Engineer: A tyrosine on a loop, beside a helix rich in acidic residues, marks this site on a barstar family protein.

The target sequence: MPDQSDPVVPSWLRVSADPPARDSAVLAGAGSRTRAALFTEWAARLDFPDYFGRNWDAFEECLTDLVAERPRTLVVTDAAELLADEPPEQFGILLGVLGTVAAGAADPTAGPALRVLLHPGPAGPDALRRRIGAALS

The starting minibinder, 67 residues long: MPTAKDLRRAERHVARAERKYQLAKQGKPVPVKDDTPEYANMTPEEKQKYLLELYQARLAALRAARQ

Here is the predicted structure of the unmutated complex.
Amino acid sequence: MPDQSDPVVPSWLRVSADPPARDSAVLAGAGSRTRAALFTEWAARLDFPDYFGRNWDAFEECLTDLVAERPRTLVVTDAAELLADEPPEQFGILLGVLGTVAAGAADPTAGPALRVLLHPGPAGPDALRRRIGAALS
Amino acid sequence: MPTAKDLRRAERHVARAERKYQLAKQGKPVPVKDDTPEYANMTPEEKQKYLLELYQARLAALRAARQ
């Protein structure tokens, strides 16, 4: 049996190279290396309002509005690059925001309000899974 | 010029901020994700009141711009 010490990835989050479903929003991890670039990329791709305040609390509110219309799946390409030029705590804040939004389903029996698929880069999924585990601990 | 969609989203943001403020007044936990110097000397209730007032001001500005 494998060692049970491996980090547990939440049910709303997957690391996989699976192709995006037709109705998924695709976000460029390569365009999201800093917090400012992430806010620009995600606001454009997810149609956040022009008055989006470009901070994490505002980002959470905009995502909450998005999933209130219907559940969403986000696919992040080159996901190892997410916030790679920021202190590691910023990635933890991103995952915390996404988890809060995912848990906000109007009907919890329908699954999470938000699902996020992270495409690993050329280094493969293991480094990304370790980064996720460190951010969630 | 703000659209009707912009106003509806801003109204939802105010409504959620009002609920968070009421929870904080009851002493219930309401996490704040940003770490900004303005928060350093605020209680949890003060943080939520500050955010409510910010969203109310943004909504008022959007309403004024549509007139």

How do they meet?

Analyst: Every structure here, and every gain, loss or lack of change, is a computed estimate, not a measurement. The binder's first helix sets R12, R16 and K20 against target E61 and D65, while its loop residues K33 and D34 lie around target W56 and D57. Each mutant is compared with its parent, the best design up to that point.

Engineer: What does R58S do? That arginine, on the binder's second helix, only grazes target Y51.

Analyst: It ranks worse, and the model cannot place the binder with confidence. Serine may be too small to cover the surface beside the tyrosine, though so faint a contact is thin evidence.

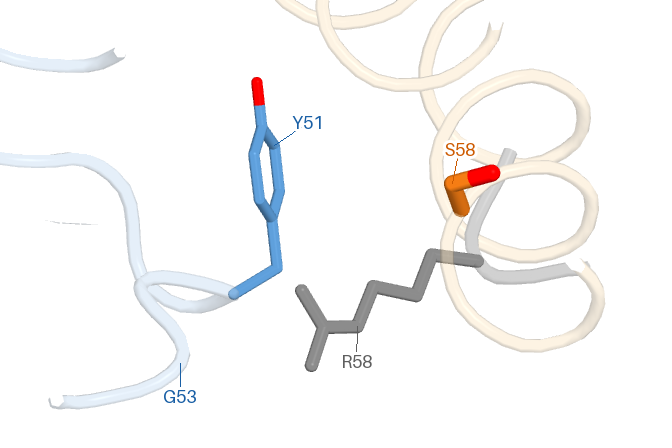
R58S near target Y51 and G53, with the old side chain gray, the new one orange and target residues blue. These views use one predicted model apiece and draw its polar contacts as dashes; a bond that most other predictions lack is treated as absent in the text.

Engineer: And Y55F, on the same helix, where the binder's tyrosine brushes target A58 and E61?

Analyst: This is predicted to be beneficial and becomes the parent. F55 rests against both residues, and binder D6, K20 and K33 gain contacts with target Y51, E60 and W56, respectively. Shedding the hydroxyl probably lets the ring settle closer without burying a polar group.

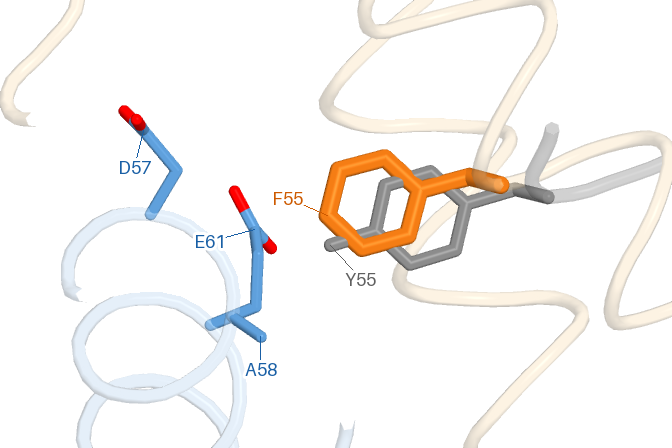
Y55F beside target D57, A58 and E61.

Engineer: What about H13N+R16T in the first helix? H13 touches target E61 and hydrogen-bonds to D65; R16 forms salt bridges with both and leans on target T64.

Analyst: The mutant ranks far worse, with no reliable binding arrangement. Short, neutral side chains probably cannot replace those links to the acids, but the effects of the two substitutions cannot be separated here.

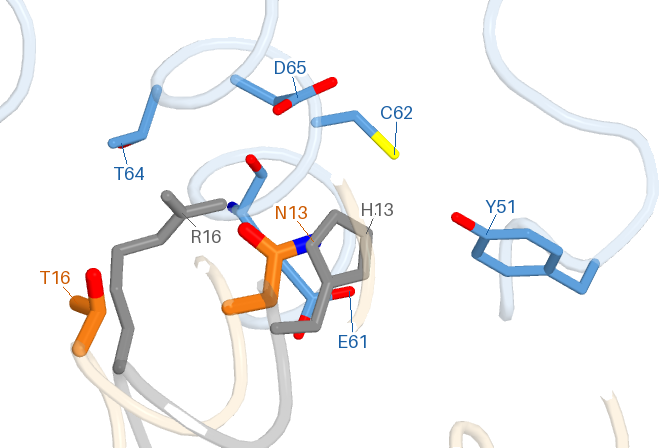
H13N+R16T facing target Y51, E61, T64 and D65.

Engineer: Suppose only the arginine bridging target E61 and D65 changes, as R16H?

Analyst: By the model, that is far less likely to bind, and its placement is uncertain. Histidine is shorter and mostly uncharged at neutral pH, which suggests that this position needs arginine's reach, its charge, or both.

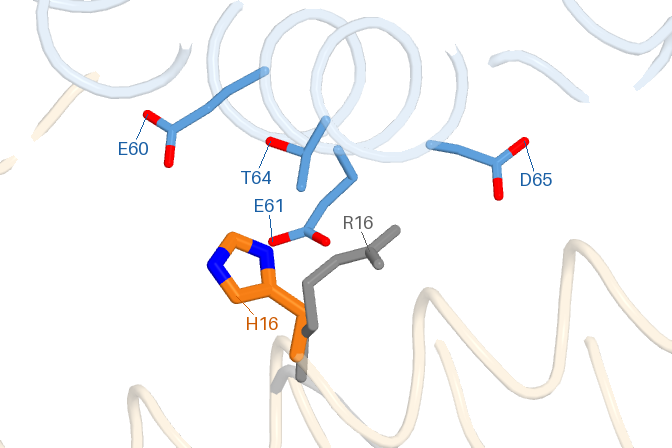
R16H among target E60, E61, T64 and D65.

Engineer: How does V32L+L62I fare? V32 in the binder's loop skims target D57, and L62 on the second helix lies against target Y51.

Analyst: It ranks worse. L32 makes fuller contact with D57, but I62 loses the tyrosine, as does binder D6, and binder R16 loses its salt bridge to target D65. Isoleucine branches nearer the backbone and may miss the ring, although either substitution could be responsible.

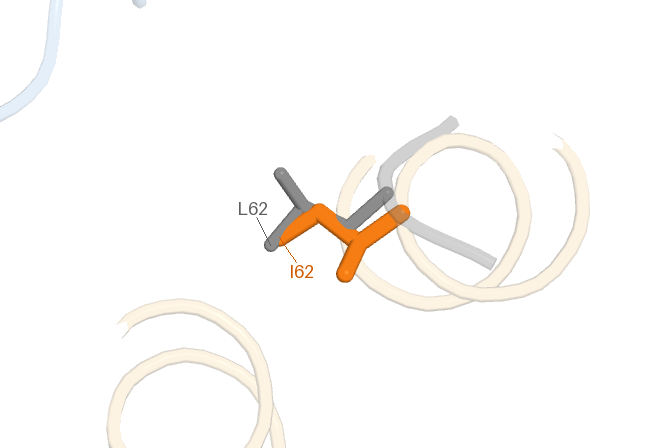
L62I, with the parent binder laid onto the mutant's pose.

Engineer: Take L51A+R58M, both on the second helix. In this parent, L51 sits against target D57 and R58 against target Y51.

Analyst: The pair is predicted to be strongly deleterious, and no dependable complex emerges. Alanine removes most of leucine's packing surface, a plausible cost, but methionine's share is unknown.

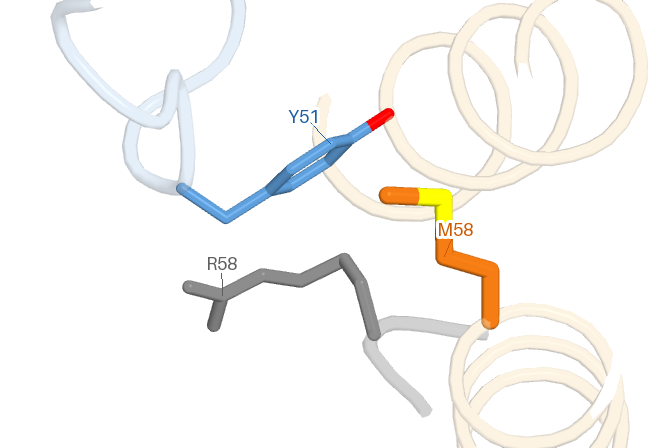
R58M by target Y51, with the mutant laid onto the parent's pose.

Engineer: K28 in the binder's loop has no lasting contact with the target. What happens with K28L?

Analyst: It ranks far worse, leaving the model unsure where the binder sits. Direct contacts do not explain this. Leucine might alter the loop's shape, or the lost charge might matter near an acidic target.

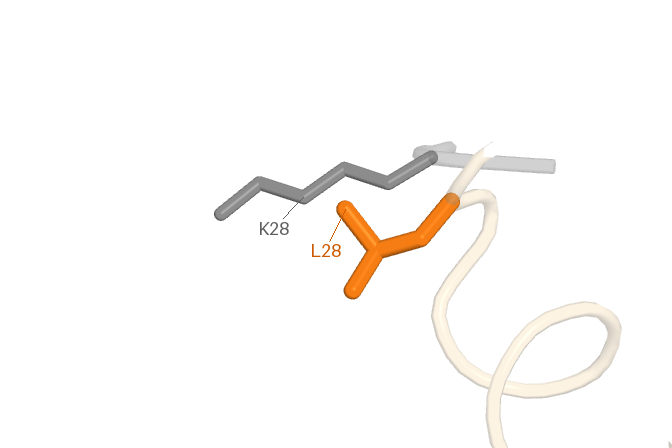
K28L, with the mutant superimposed on the parent's pose.

Engineer: And V32R+R58Y, replacing the valine that skims target D57 and the arginine against target Y51?

Analyst: The model finds this mutant far less likely to bind and offers no trustworthy pose. Either bulky newcomer might fit poorly. Putting a positive charge near an acid is no guarantee of improvement.

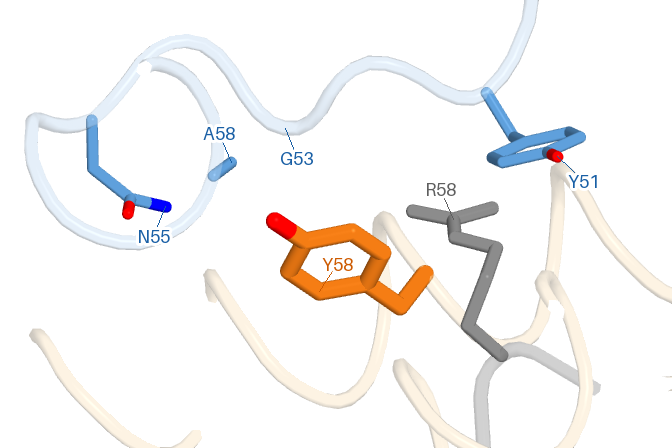
R58Y near target Y51, G53, N55 and A58.

Engineer: K20, on the first helix, pairs with target E60 and E61. What is the prediction for K20L?

Analyst: Strongly deleterious, with no settled position for the binder. Leucine cannot form salt bridges, so it probably leaves these neighbouring carboxylates facing a nonpolar group in place of a counter-charge.

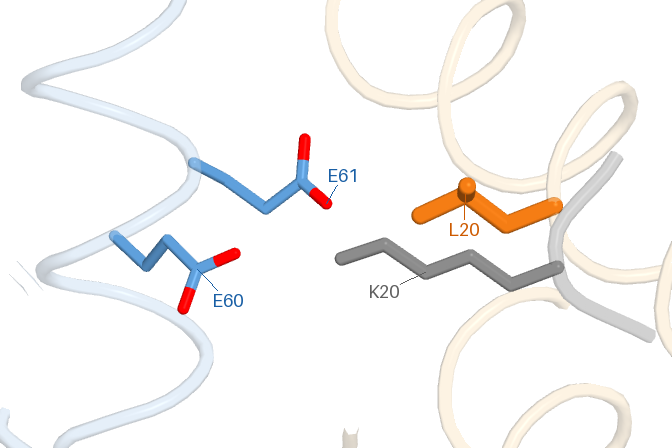
K20L opposite target E60 and E61.

Engineer: What of H13Y+R16Q? The histidine and arginine both engage target E61 and D65, and the arginine also touches T64.

Analyst: It ranks worse, so the Y55F design stays the parent. Y13 lies against target P49, C62 and D65, while Q16 hydrogen-bonds to E61 and still touches T64. The salt bridges from position 16 are gone, and the new neutral contacts apparently do not make up for them.

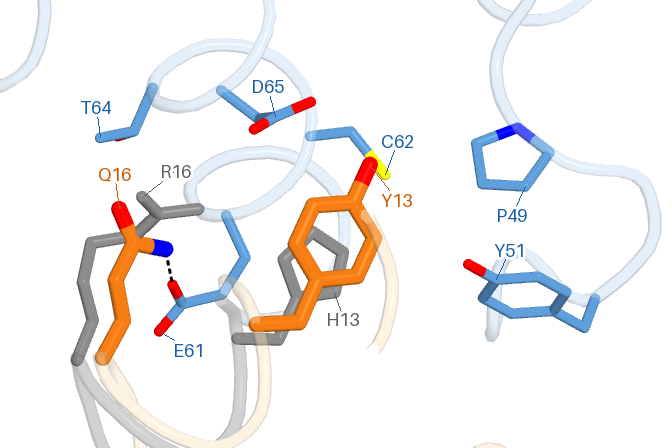
H13Y+R16Q with target P49, E61, C62, T64 and D65.

Engineer: How about R8E+R58I? R8 on the first helix has no steady target partner, and R58 rests on target Y51.

Analyst: This ranks far better, and both substitutions are carried forward. I58 contacts target Y51 and F52, while E8 stays out of the interface. Binder H13 moves its hydrogen bond from target D65 to E61, and binder D6 lets go of Y51. A compact hydrophobic side chain plausibly suits the aromatic patch, but glutamate might also help by easing repulsion within an arginine-rich helix, so neither gets sole credit.

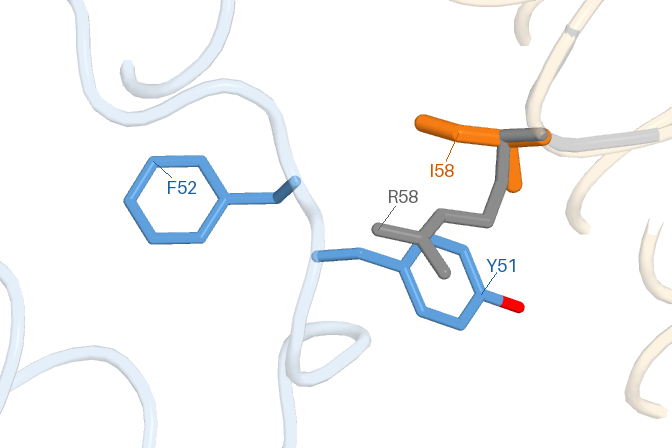
R58I by target Y51 and F52, with the earlier binder laid onto the mutant's pose.

Engineer: Consider R12N+R16N. On the first helix, R12 forms a salt bridge with target D65, and R16 with E61 and D65.

Analyst: Together they are predicted to be strongly deleterious. The model finds no convincing pose, probably because asparagine has neither the charge nor the length to hold the acidic helix. That agrees with the other replacements of R16.

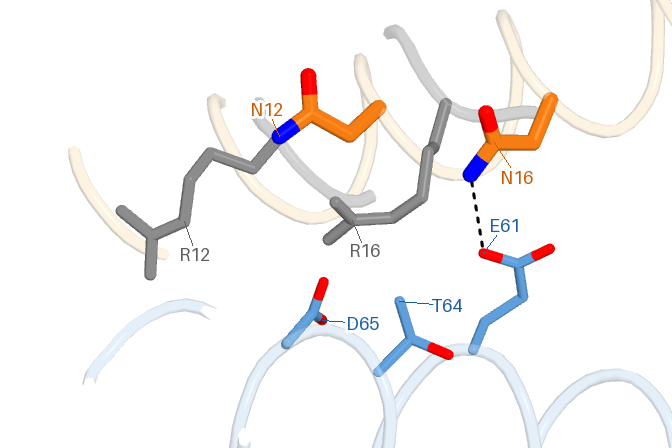
R12N+R16N facing target E61, T64 and D65.

Engineer: What does L51V do to the binder, where the leucine presses against target D57?

Analyst: It is more likely to bind, by the model, and becomes the parent. V51 keeps the D57 contact. Binder D6 and A10 gain packing and backbone hydrogen bonds with target Y51, while binder R9 and H13 give up some contacts. A somewhat smaller side chain may let the binder seat itself better around the tyrosine.

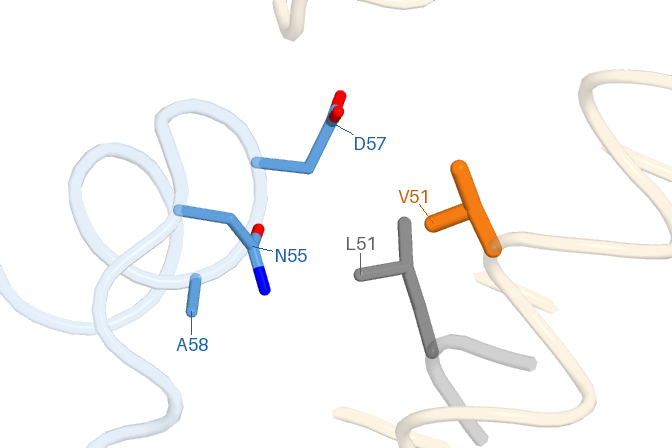
L51V beside target N55, D57 and A58.

Engineer: And A10Q+D34I? A10, on the first helix, has those contacts with target Y51. D34, in the loop, forms a salt bridge with target R35, touches N55 and W56, and hydrogen-bonds to the W56 backbone and, through its own backbone, to D57.

Analyst: The mutant ranks worse. Q10 still touches Y51 but loses the hydrogen bond, and I34 retains only the backbone bond to D57. Losing aspartate's polar network is a likely cost, though glutamine may contribute.

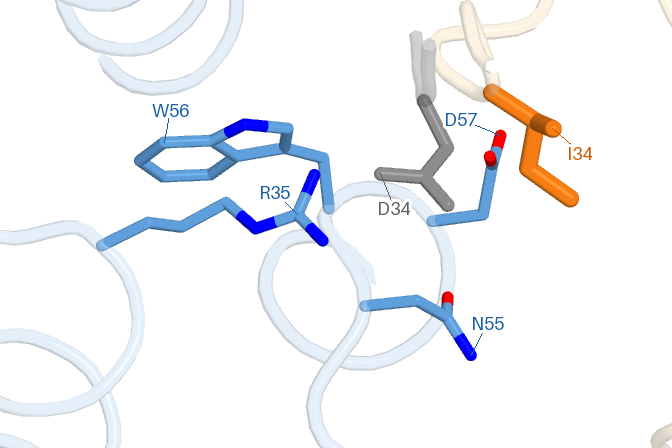
D34I among target R35, N55, W56 and D57.

Engineer: K47, on the binder's second helix, makes no consistent target contact. How does K47I rank?

Analyst: Far worse. I47 finds no partner either, but binder D34 loses its salt bridge to target R35 and sits near the like charge of target D57. The effect seems indirect, perhaps through a shift of the loop.

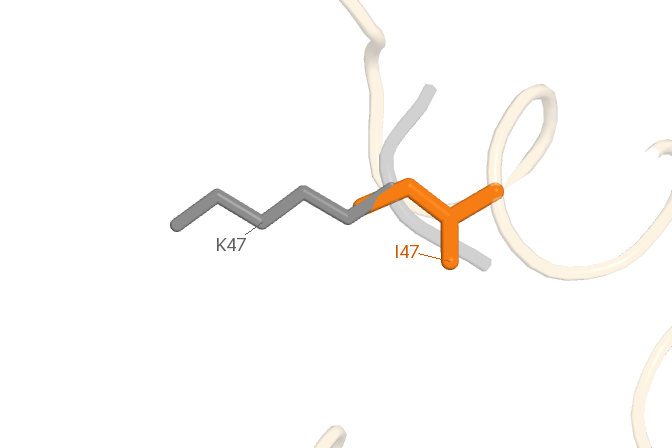
K47I on the binder, with no target residue close enough to be drawn.

Engineer: What about D35E? This aspartate in the binder's loop lightly touches target Q90 and I93.

Analyst: It is predicted to be strongly deleterious despite the unchanged charge. E35 has no stable target contact, and binder K33 loses its hydrogen bond to target T100. Those small losses hardly explain the drop; the shorter aspartate may help shape the loop.

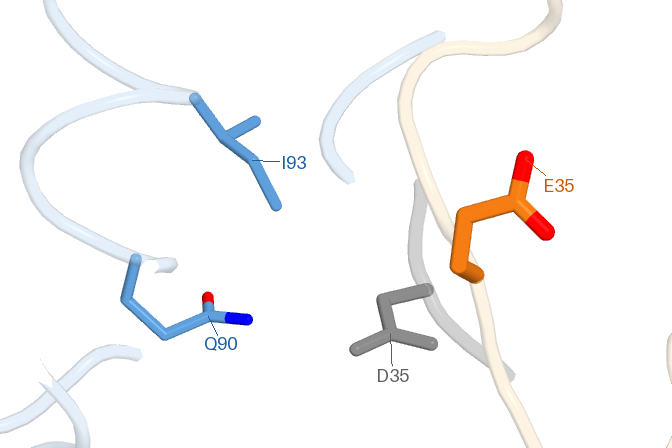
D35E near target Q90 and I93.

Engineer: And D34I alone, replacing the aspartate that links to target R35, N55, W56 and D57?

Analyst: It ranks worse, so this substitution is costly even without A10Q. I34 merely rests against D57, and binder K33 gains a contact with target I93 but loses its bond to T100. A site offering an arginine and a backbone hydrogen bond probably suits a carboxylate better than a hydrocarbon.

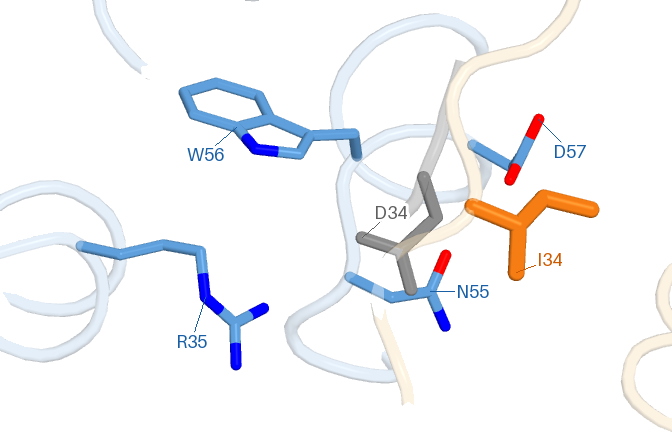
D34I alone, with target R35, N55, W56 and D57.

Engineer: A64, near the end of the binder's second helix, has no regular contact with the target. What does A64K do?

Analyst: The model makes it less likely to bind. K64 forms no steady contact, and binder D6 and A10 lose their backbone hydrogen bonds to target Y51, although binder R9 and H13 gain contacts. The first helix appears to shift, for reasons the contacts leave unclear.

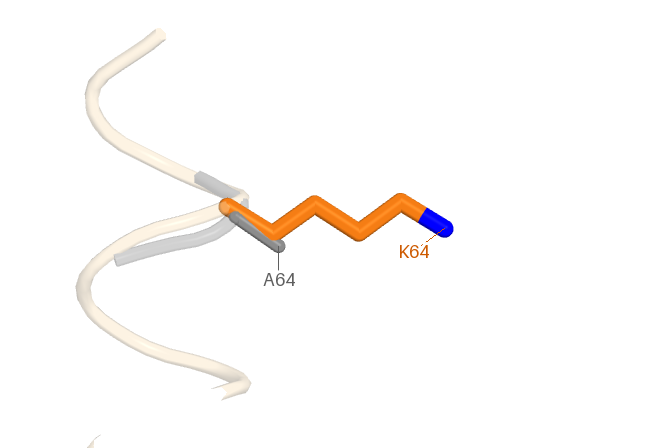
A64K, with the parent binder laid onto the mutant's pose.

Engineer: Which design is best overall?

Analyst: The one carrying R8E+L51V+Y55F+R58I. It ranks far better than the start, and its interface is predicted with confidence.

Its sequence: MPTAKDLERAERHVARAERKYQLAKQGKPVPVKDDTPEYANMTPEEKQKYVLELFQAILAALRAARQ

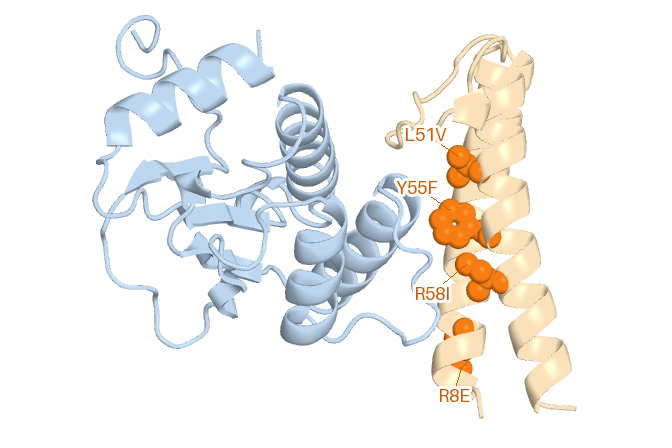
The whole final complex, with the target pale blue, the binder pale orange and side chains that differ from the start as orange spheres.

Engineer: So what does this target want from a binder?

Analyst: The predictions favor long, positive side chains facing its acidic helix: binder R12, R16 and K20 against target E60, E61 and D65, with binder H13 adding a hydrogen bond. The evidence is clearest for R16 and K20, each changed alone. In the binder's loop, they favor an aspartate at 34 for target R35 and the W56 backbone, alongside K33 reaching target E60 and T100.

On the second helix, they favor hydrophobic side chains of fitting size and shape: V51 against target D57, F55 against target A58 and E61, and I58 and L62 against target Y51. Binder D6 and A10 hold that same tyrosine from the first helix.

They argue against shortening or neutralizing the basic residues at the interface, and against making position 34 hydrophobic. Nor is a position free to change just because it has little target contact: K28L, D35E, K47I and A64K are all predicted to be deleterious.